# A minibinder against a Thermoprotei methyltransferase

An aspartate sits among the isoleucines and valines of a strand in the target, a methyltransferase from Thermoprotei. A largely hydrophobic helix and several loops complete the site, which a helical minibinder of 93 residues is modelled to cover. All structures and binding effects described here, however plausible, are computed rather than measured.

Target sequence: MGCRVKEYYRPSKEVCIKGLNISLGSSKLVIDVYECVYLPSDDTYLLIDAVLSDLRGSLSGVKALEIGSGSGLVSLVLAHYGAEVISIDISPHAVYNTLINSLMNRLNAIDVIQGHGTSMIRSSRLFDLIVFNPPYLPCEDSDDWLDISWCGGRGGVDVLCGVVEGLSKLLKCGGYLYVVLSSLGDVGRALNELHRVGFRCVLKSLKHIFFEDIAVYRCVNEC

Starting binder: MPDFDFDDFDFDNDDDFIEALENGPPQDTFRVLRALRAVKEGNFDEAEFRLERILELAPDPLADALDEFLEEHFGRGNPPTFEELKDLFEQFA

The predicted pose of the binder on its target:
Amino acid sequence: MGCRVKEYYRPSKEVCIKGLNISLGSSKLVIDVYECVYLPSDDTYLLIDAVLSDLRGSLSGVKALEIGSGSGLVSLVLAHYGAEVISIDISPHAVYNTLINSLMNRLNAIDVIQGHGTSMIRSSRLFDLIVFNPPYLPCEDSDDWLDISWCGGRGGVDVLCGVVEGLSKLLKCGGYLYVVLSSLGDVGRALNELHRVGFRCVLKSLKHIFFEDIAVYRCVNEC
Amino acid sequence: MPDFDFDDFDFDNDDDFIEALENGPPQDTFRVLRALRAVKEGNFDEAEFRLERILELAPDPLADALDEFLEEHFGRGNPPTFEELKDLFEQFA
């Protein structure tokens, strides 16, 4: 019954949420959320809304990267609007979940890579758009896939800070990164690291949740 | 790529694809299977997308062969047959 990391790659076949409906104007997506996969939550929807609020009709011709696809919902939304999407997730459960959901919704312009960070993609300046909901809670060391989906390391930002150079390399000049940050983490350190590698970030959206602010920043790659 | 028997795979059966994800070949092989199905179904826009993803992640010998294959077939408006694509991947299995 555990989500232990040390098993061979064999994703769980158990569905936690079956048939979750996501409305997109007059269309909808239907997704399953599998065991050991982060359930779409306020941060997920805030990220989607931030991207869609900047949308001017469609994402046709847009090459998009999602880091940490989870159930695949964000990738599926991007592909629904016409993007070609590459998704990366370290969790075999998330990779499986994203692929199954892409098949279920007949969204063929999605490819998913199991991997850590972005080093498996060699081309520079490939993407117009990157979306990233990093694990942002201050905690460390986990051998559980579900805990890994929310544990961001020291100050809740080690995962993000570990990949910022890769994000800068992969995103076209003038391209956009949408990233989720939480007030529970070290937002200042995260923004400083993004700035150091050439991003200029503005607060795009904010949601107050009891003891936490969840924010989406839109960052342009100034190269 | 791991050695995979493309002749034993039922490309018309979604359950075979799901099983391949769960218990079978690595993700690289899964990408190849989806590209082959796309060609078999005549979904050449999807086939091209998948082959470009495989090219980007492939070691140099396969990447060079795929680059040539993509130009020869898609660059010239001459979509490949299923057997042509299968034969390409079998060279590198």

Each variant is made from the best design so far, the incumbent, and is compared with it.

## The aspartate and its surroundings

The first mutation, R31Y, replaces an arginine in binder helix 2 that forms a salt bridge with this aspartate, target D111, and a hydrogen bond to the backbone of target V112. With R31Y in place, the binder is predicted to underperform the starting design. The variant cannot be placed reliably on the target, plausibly because tyrosine lacks the charge to pair with D111.

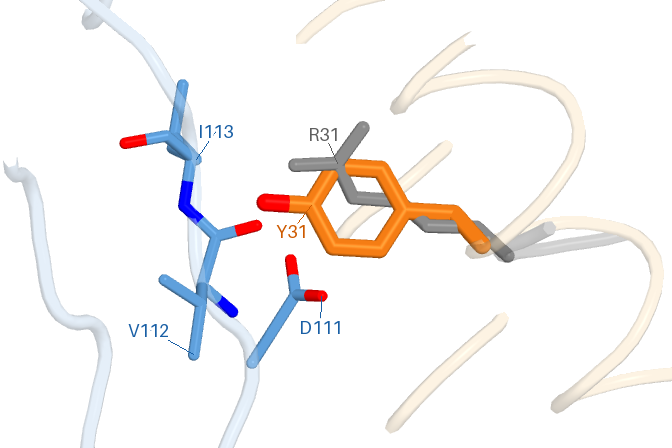
R31Y laid onto the earlier design's pose near target D111, V112 and I113, with the old side chain gray, the new one orange and target residues blue. The close-ups each come from a single predicted structure, whose polar contacts are dashed; the text follows the consensus of the predictions, so the two can differ.

In binder helix 3, E46L changes a glutamate that rests against target N108. Assuming the binder acquires this mutation, the complex is expected to be less stable. No dependable binding geometry emerges, and leucine may be a poor neighbour for the polar asparagine.

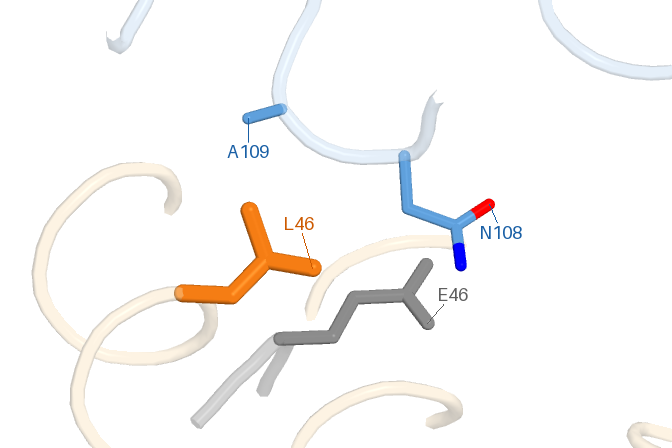
E46L beside target N108 and A109.

R53K alters a helix 3 arginine that touches target I86 and D111 while lying near the like charge of target K63. The prediction for R53K is that binding is down. The binder's position becomes uncertain; lysine would keep any repulsion from K63 while perhaps offering less surface for packing.

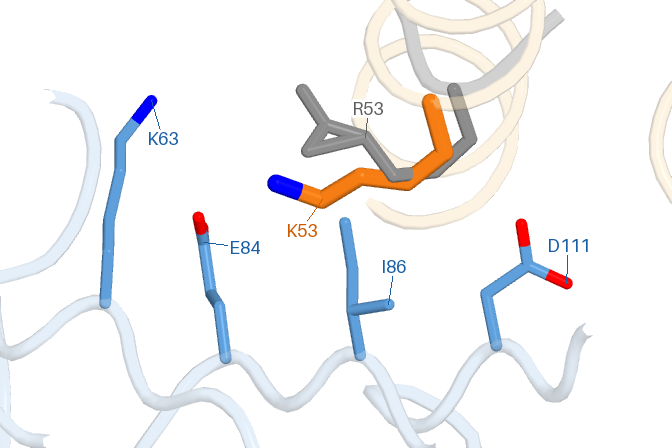
R53K among target K63, E84, I86 and D111.

The next variant combines L21M and E56F. Binder L21, in helix 1, lies against target Y96 and L99, while E56, in helix 3, hydrogen-bonds to target S123. Introduced into the incumbent, still the starting design, the pair produces a loss in predicted binding. There is no trustworthy model of this complex, and the two effects cannot be separated.

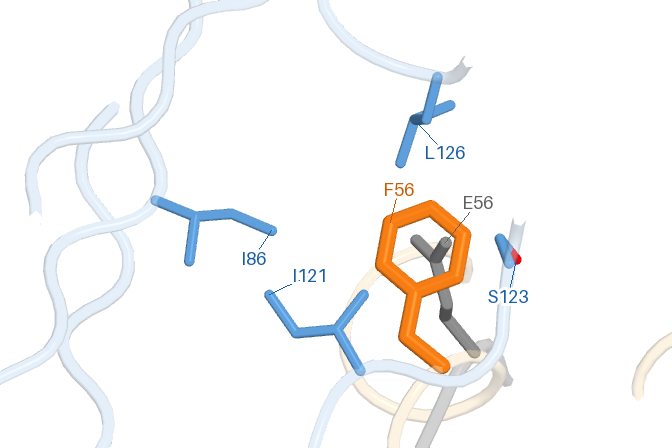
E56F near target I86, I121, S123 and L126.

## Helix 3 and the neighbouring helices

R53M and E56L together replace the arginine near target K63 and the glutamate bonded to target S123. Following these mutations, the target is predicted to be bound far better than by the incumbent, and both are carried forward. M53 lies against target I86, D111 and I113, L56 meets target I121 and L126, and binder E52 gains a salt bridge to K63. A neutral, flexible methionine plausibly suits the isoleucines and relieves repulsion, although this variant alone cannot apportion the credit.

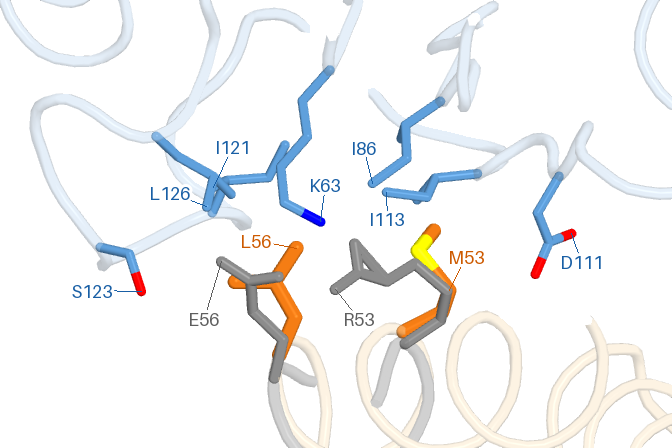
R53M and E56L with target K63, I86, D111, I113, I121 and L126.

E46D shortens the side chain beside target N108, and F49H accompanies it, replacing a helix 3 phenylalanine that spans target E84, A109, I110 and D111. With both in place, the modelled binder falls far short of the incumbent. It finds no convincing orientation on the target. Shorter reach at 46, a more polar ring at 49, or both could be responsible.

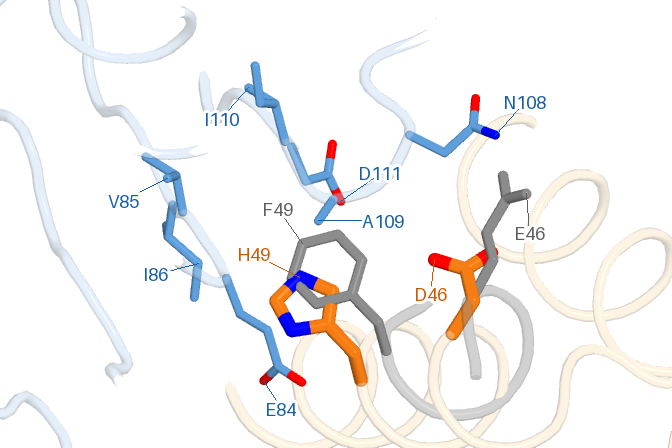
E46D and F49H facing target E84, I86 and N108 to D111.

M53W puts a bulky ring where methionine touches target I86, D111 and I113. If the binder takes on this tryptophan, the computed complex is less stable. W53 keeps I86 but exchanges its other partners for target I121, L126 and F127. Hydrophobicity alone therefore seems insufficient, and the rigid indole may fit less comfortably than a slender chain.

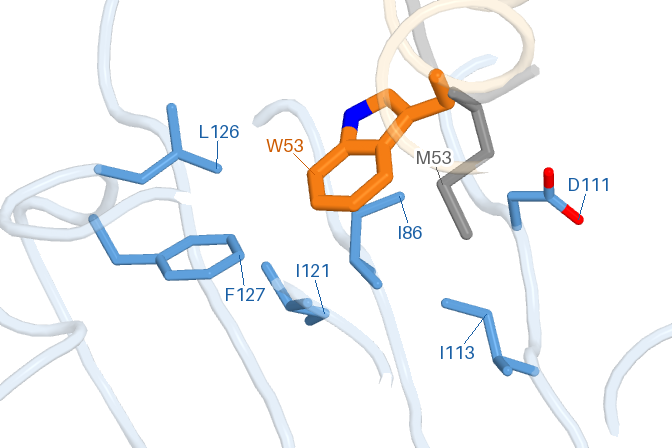
M53W with target I86, D111, I113, I121, L126 and F127.

L21Y and R31Y replace, respectively, the leucine now touching target Y96, L99 and I100 and the arginine paired with target D111. Here the call is that predicted binding is down. Y21 contacts target V95, Y96 and L99, while Y31 keeps the hydrogen bond to the V112 backbone but loses the salt bridge. Binder R34 pairs with D111 instead, apparently without compensating for the two changes, either of which may contribute to the loss.

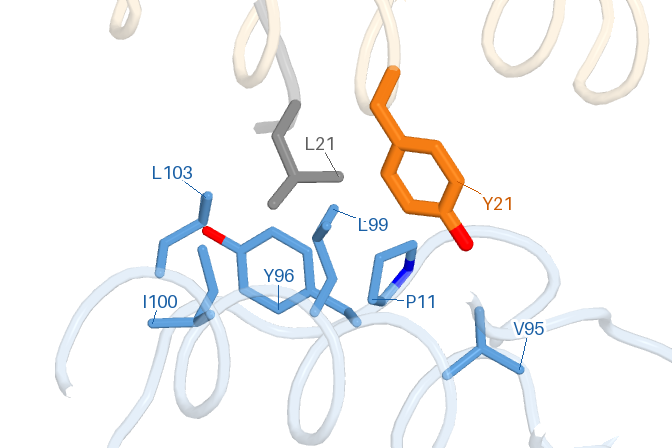
L21Y against target V95, Y96, L99 and I100.

## The target loops and the helical flank

L56E restores the original glutamate in place of the leucine lying against target I121 and L126. Introduced into the incumbent, it produces a gain in computed binding and is kept. E56 still touches both hydrophobic residues, but also hydrogen-bonds to the S123 side chain and the backbone of target R122 and S123, which probably explains its advantage. The main chain of binder E56 and A58 bonds to R122 as well. The new incumbent differs from the start only by R53M, so that mutation by itself accounts for a large predicted improvement.

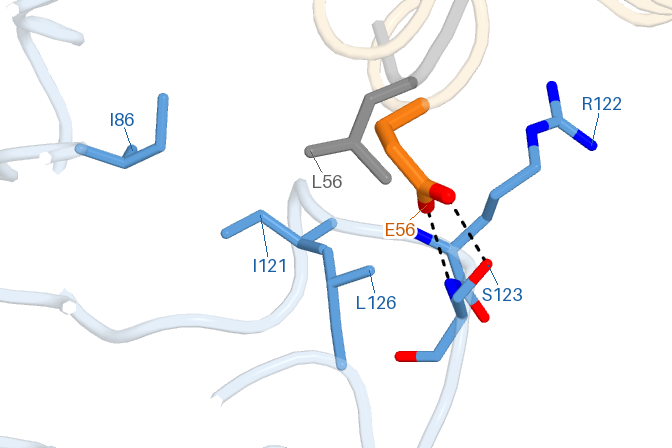
L56E beside target I121, R122, S123 and L126.

E46Q removes the charge from the glutamate against target N108 while nearly preserving its shape. After this mutation, the target is expected to be bound worse than by the incumbent. Q46 only grazes N108, and a new salt bridge from binder D14 to target R106 does not rescue the variant. Taken with the leucine and aspartate variants, this suggests that charge, and possibly length, matters here, although no salt bridge at position 46 explains why.

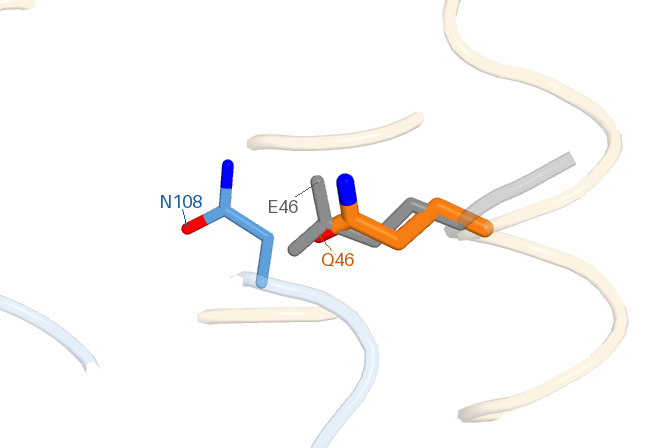
E46Q next to target N108.

E56F, now on its own, replaces the glutamate bonded to target R122 and S123. With phenylalanine in place, the binder is predicted to underperform the incumbent by a wide margin. F56 touches only target L126. The likely cost is the loss of the loop hydrogen bonds, which its side chain cannot make.

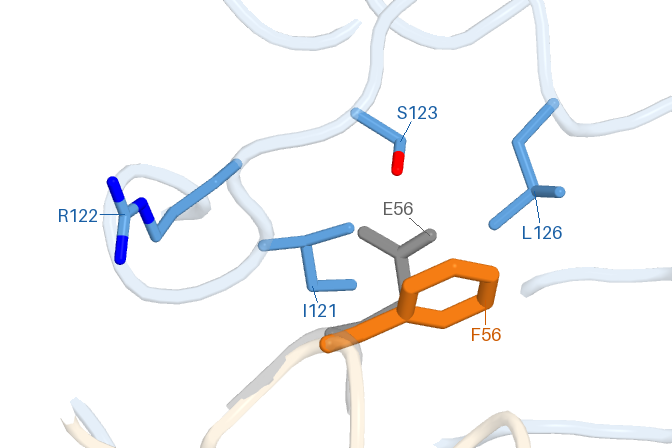
E56F with target I121, R122, S123 and L126.

R34Q changes a helix 2 arginine that merely brushes target L99, S102, L103 and I110, and R50K changes one in helix 3 that bonds to the backbone of target N108 and I110. Assuming the binder acquires both, the complex is predicted to be less stable. Q34 has no persistent partner, whereas K50 retains the backbone bonds. Further away, binder E56 loses its L126 contact and its main-chain bond to R122, so the effect may be indirect and cannot be assigned to either mutation.

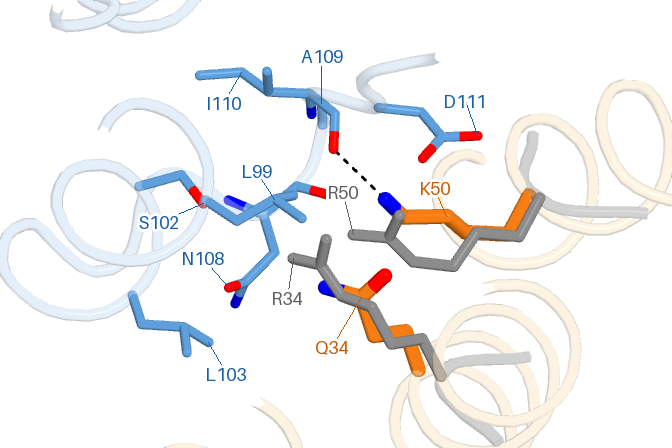
R34Q and R50K near target L99, L103, N108 and I110.

E22W and E56W exchange two glutamates for tryptophans. Binder E22, in helix 1, forms a salt bridge with target K13 and a hydrogen bond with target Y96, while E56 engages the loop at R122 and S123. The forecast for this pair is that binding is sharply down. W22 spreads over target P11, S12, K13, Y34, Y96 and I100, and W56 meets I86 and L126, but both positions lose their polar bonds. Broader packing seems a poor substitute, although the change at 56 might explain the result alone.

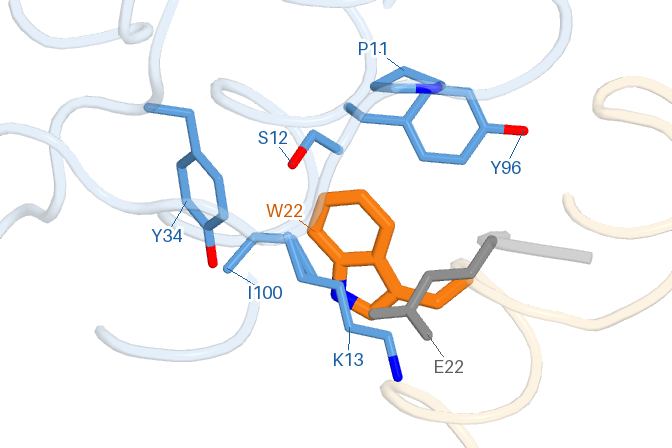
E22W among target P11, S12, K13, Y34, Y96 and I100.

## The binder loop and the strand edge

Q27N shortens a glutamine in the loop between binder helices 1 and 2, where it hydrogen-bonds to the backbone of target Q114. Following Q27N, the target is modelled as bound better than by the incumbent, and the mutation is retained. N27 itself makes no lasting contact. Instead, the binder's L21 backbone bonds to target Y9, P25 settles against Y9, and P26 meets target V95, while L21 parts from I100. The shorter side chain may allow the loop to seat more favorably.

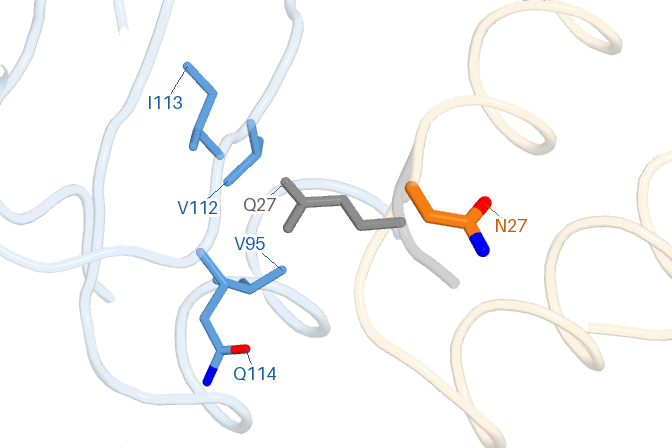
Q27N near target V95, V112, I113 and Q114.

R31N substitutes a short, neutral amide for the arginine that engages target D111 and the V112 backbone. Introduced into the incumbent, it produces a large loss in predicted binding. No well-defined complex results, presumably because asparagine has neither the charge nor the reach to serve both partners.

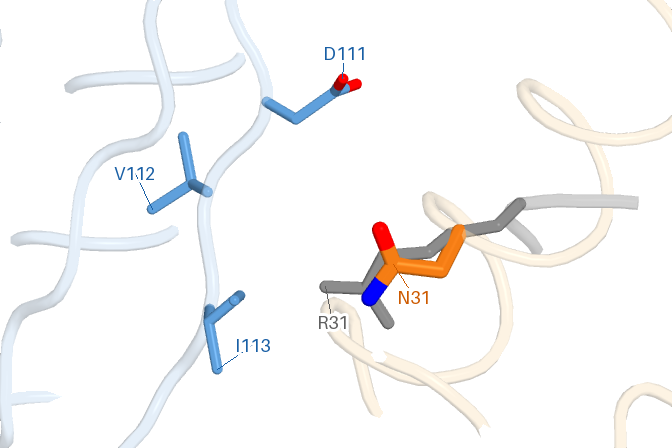
R31N beside target D111, V112 and I113.

## The interface as a whole

The best design overall carries Q27N and R53M and is predicted to bind far better than the start, with a confidently modelled interface.

Final binder: MPDFDFDDFDFDNDDDFIEALENGPPNDTFRVLRALRAVKEGNFDEAEFRLEMILELAPDPLADALDEFLEEHFGRGNPPTFEELKDLFEQFA

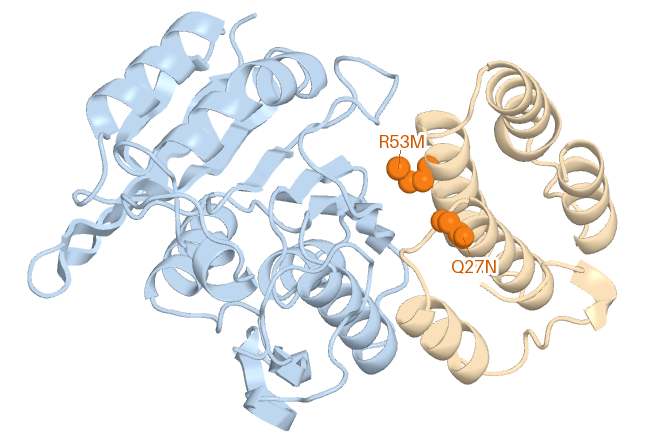
The final complex, with the target pale blue, the binder pale orange and the side chains changed by Q27N and R53M as orange spheres.

At the centre of the site, the predictions favor arginine at binder position 31, paired with target D111 and the V112 backbone, and a flexible, uncharged methionine at 53 against target I86. Nearby, binder F49 covers target I86 and A109 to D111, E46 meets N108, and R50 bonds to the backbone of that loop. Position 56 is best served by glutamate, which combines hydrophobic contact with hydrogen bonds to target R122 and S123. On the helical flank, binder L21 and E22 engage target Y96, and asparagine is preferred to glutamine at 27. Support for L21, E22, F49 and R50 is less direct, since each is mutated only alongside another residue.

The predictions disfavor a positive charge or a bulky ring at 53, neutral replacements at 31 or 46, and hydrophobic side chains, particularly aromatic ones, at 56.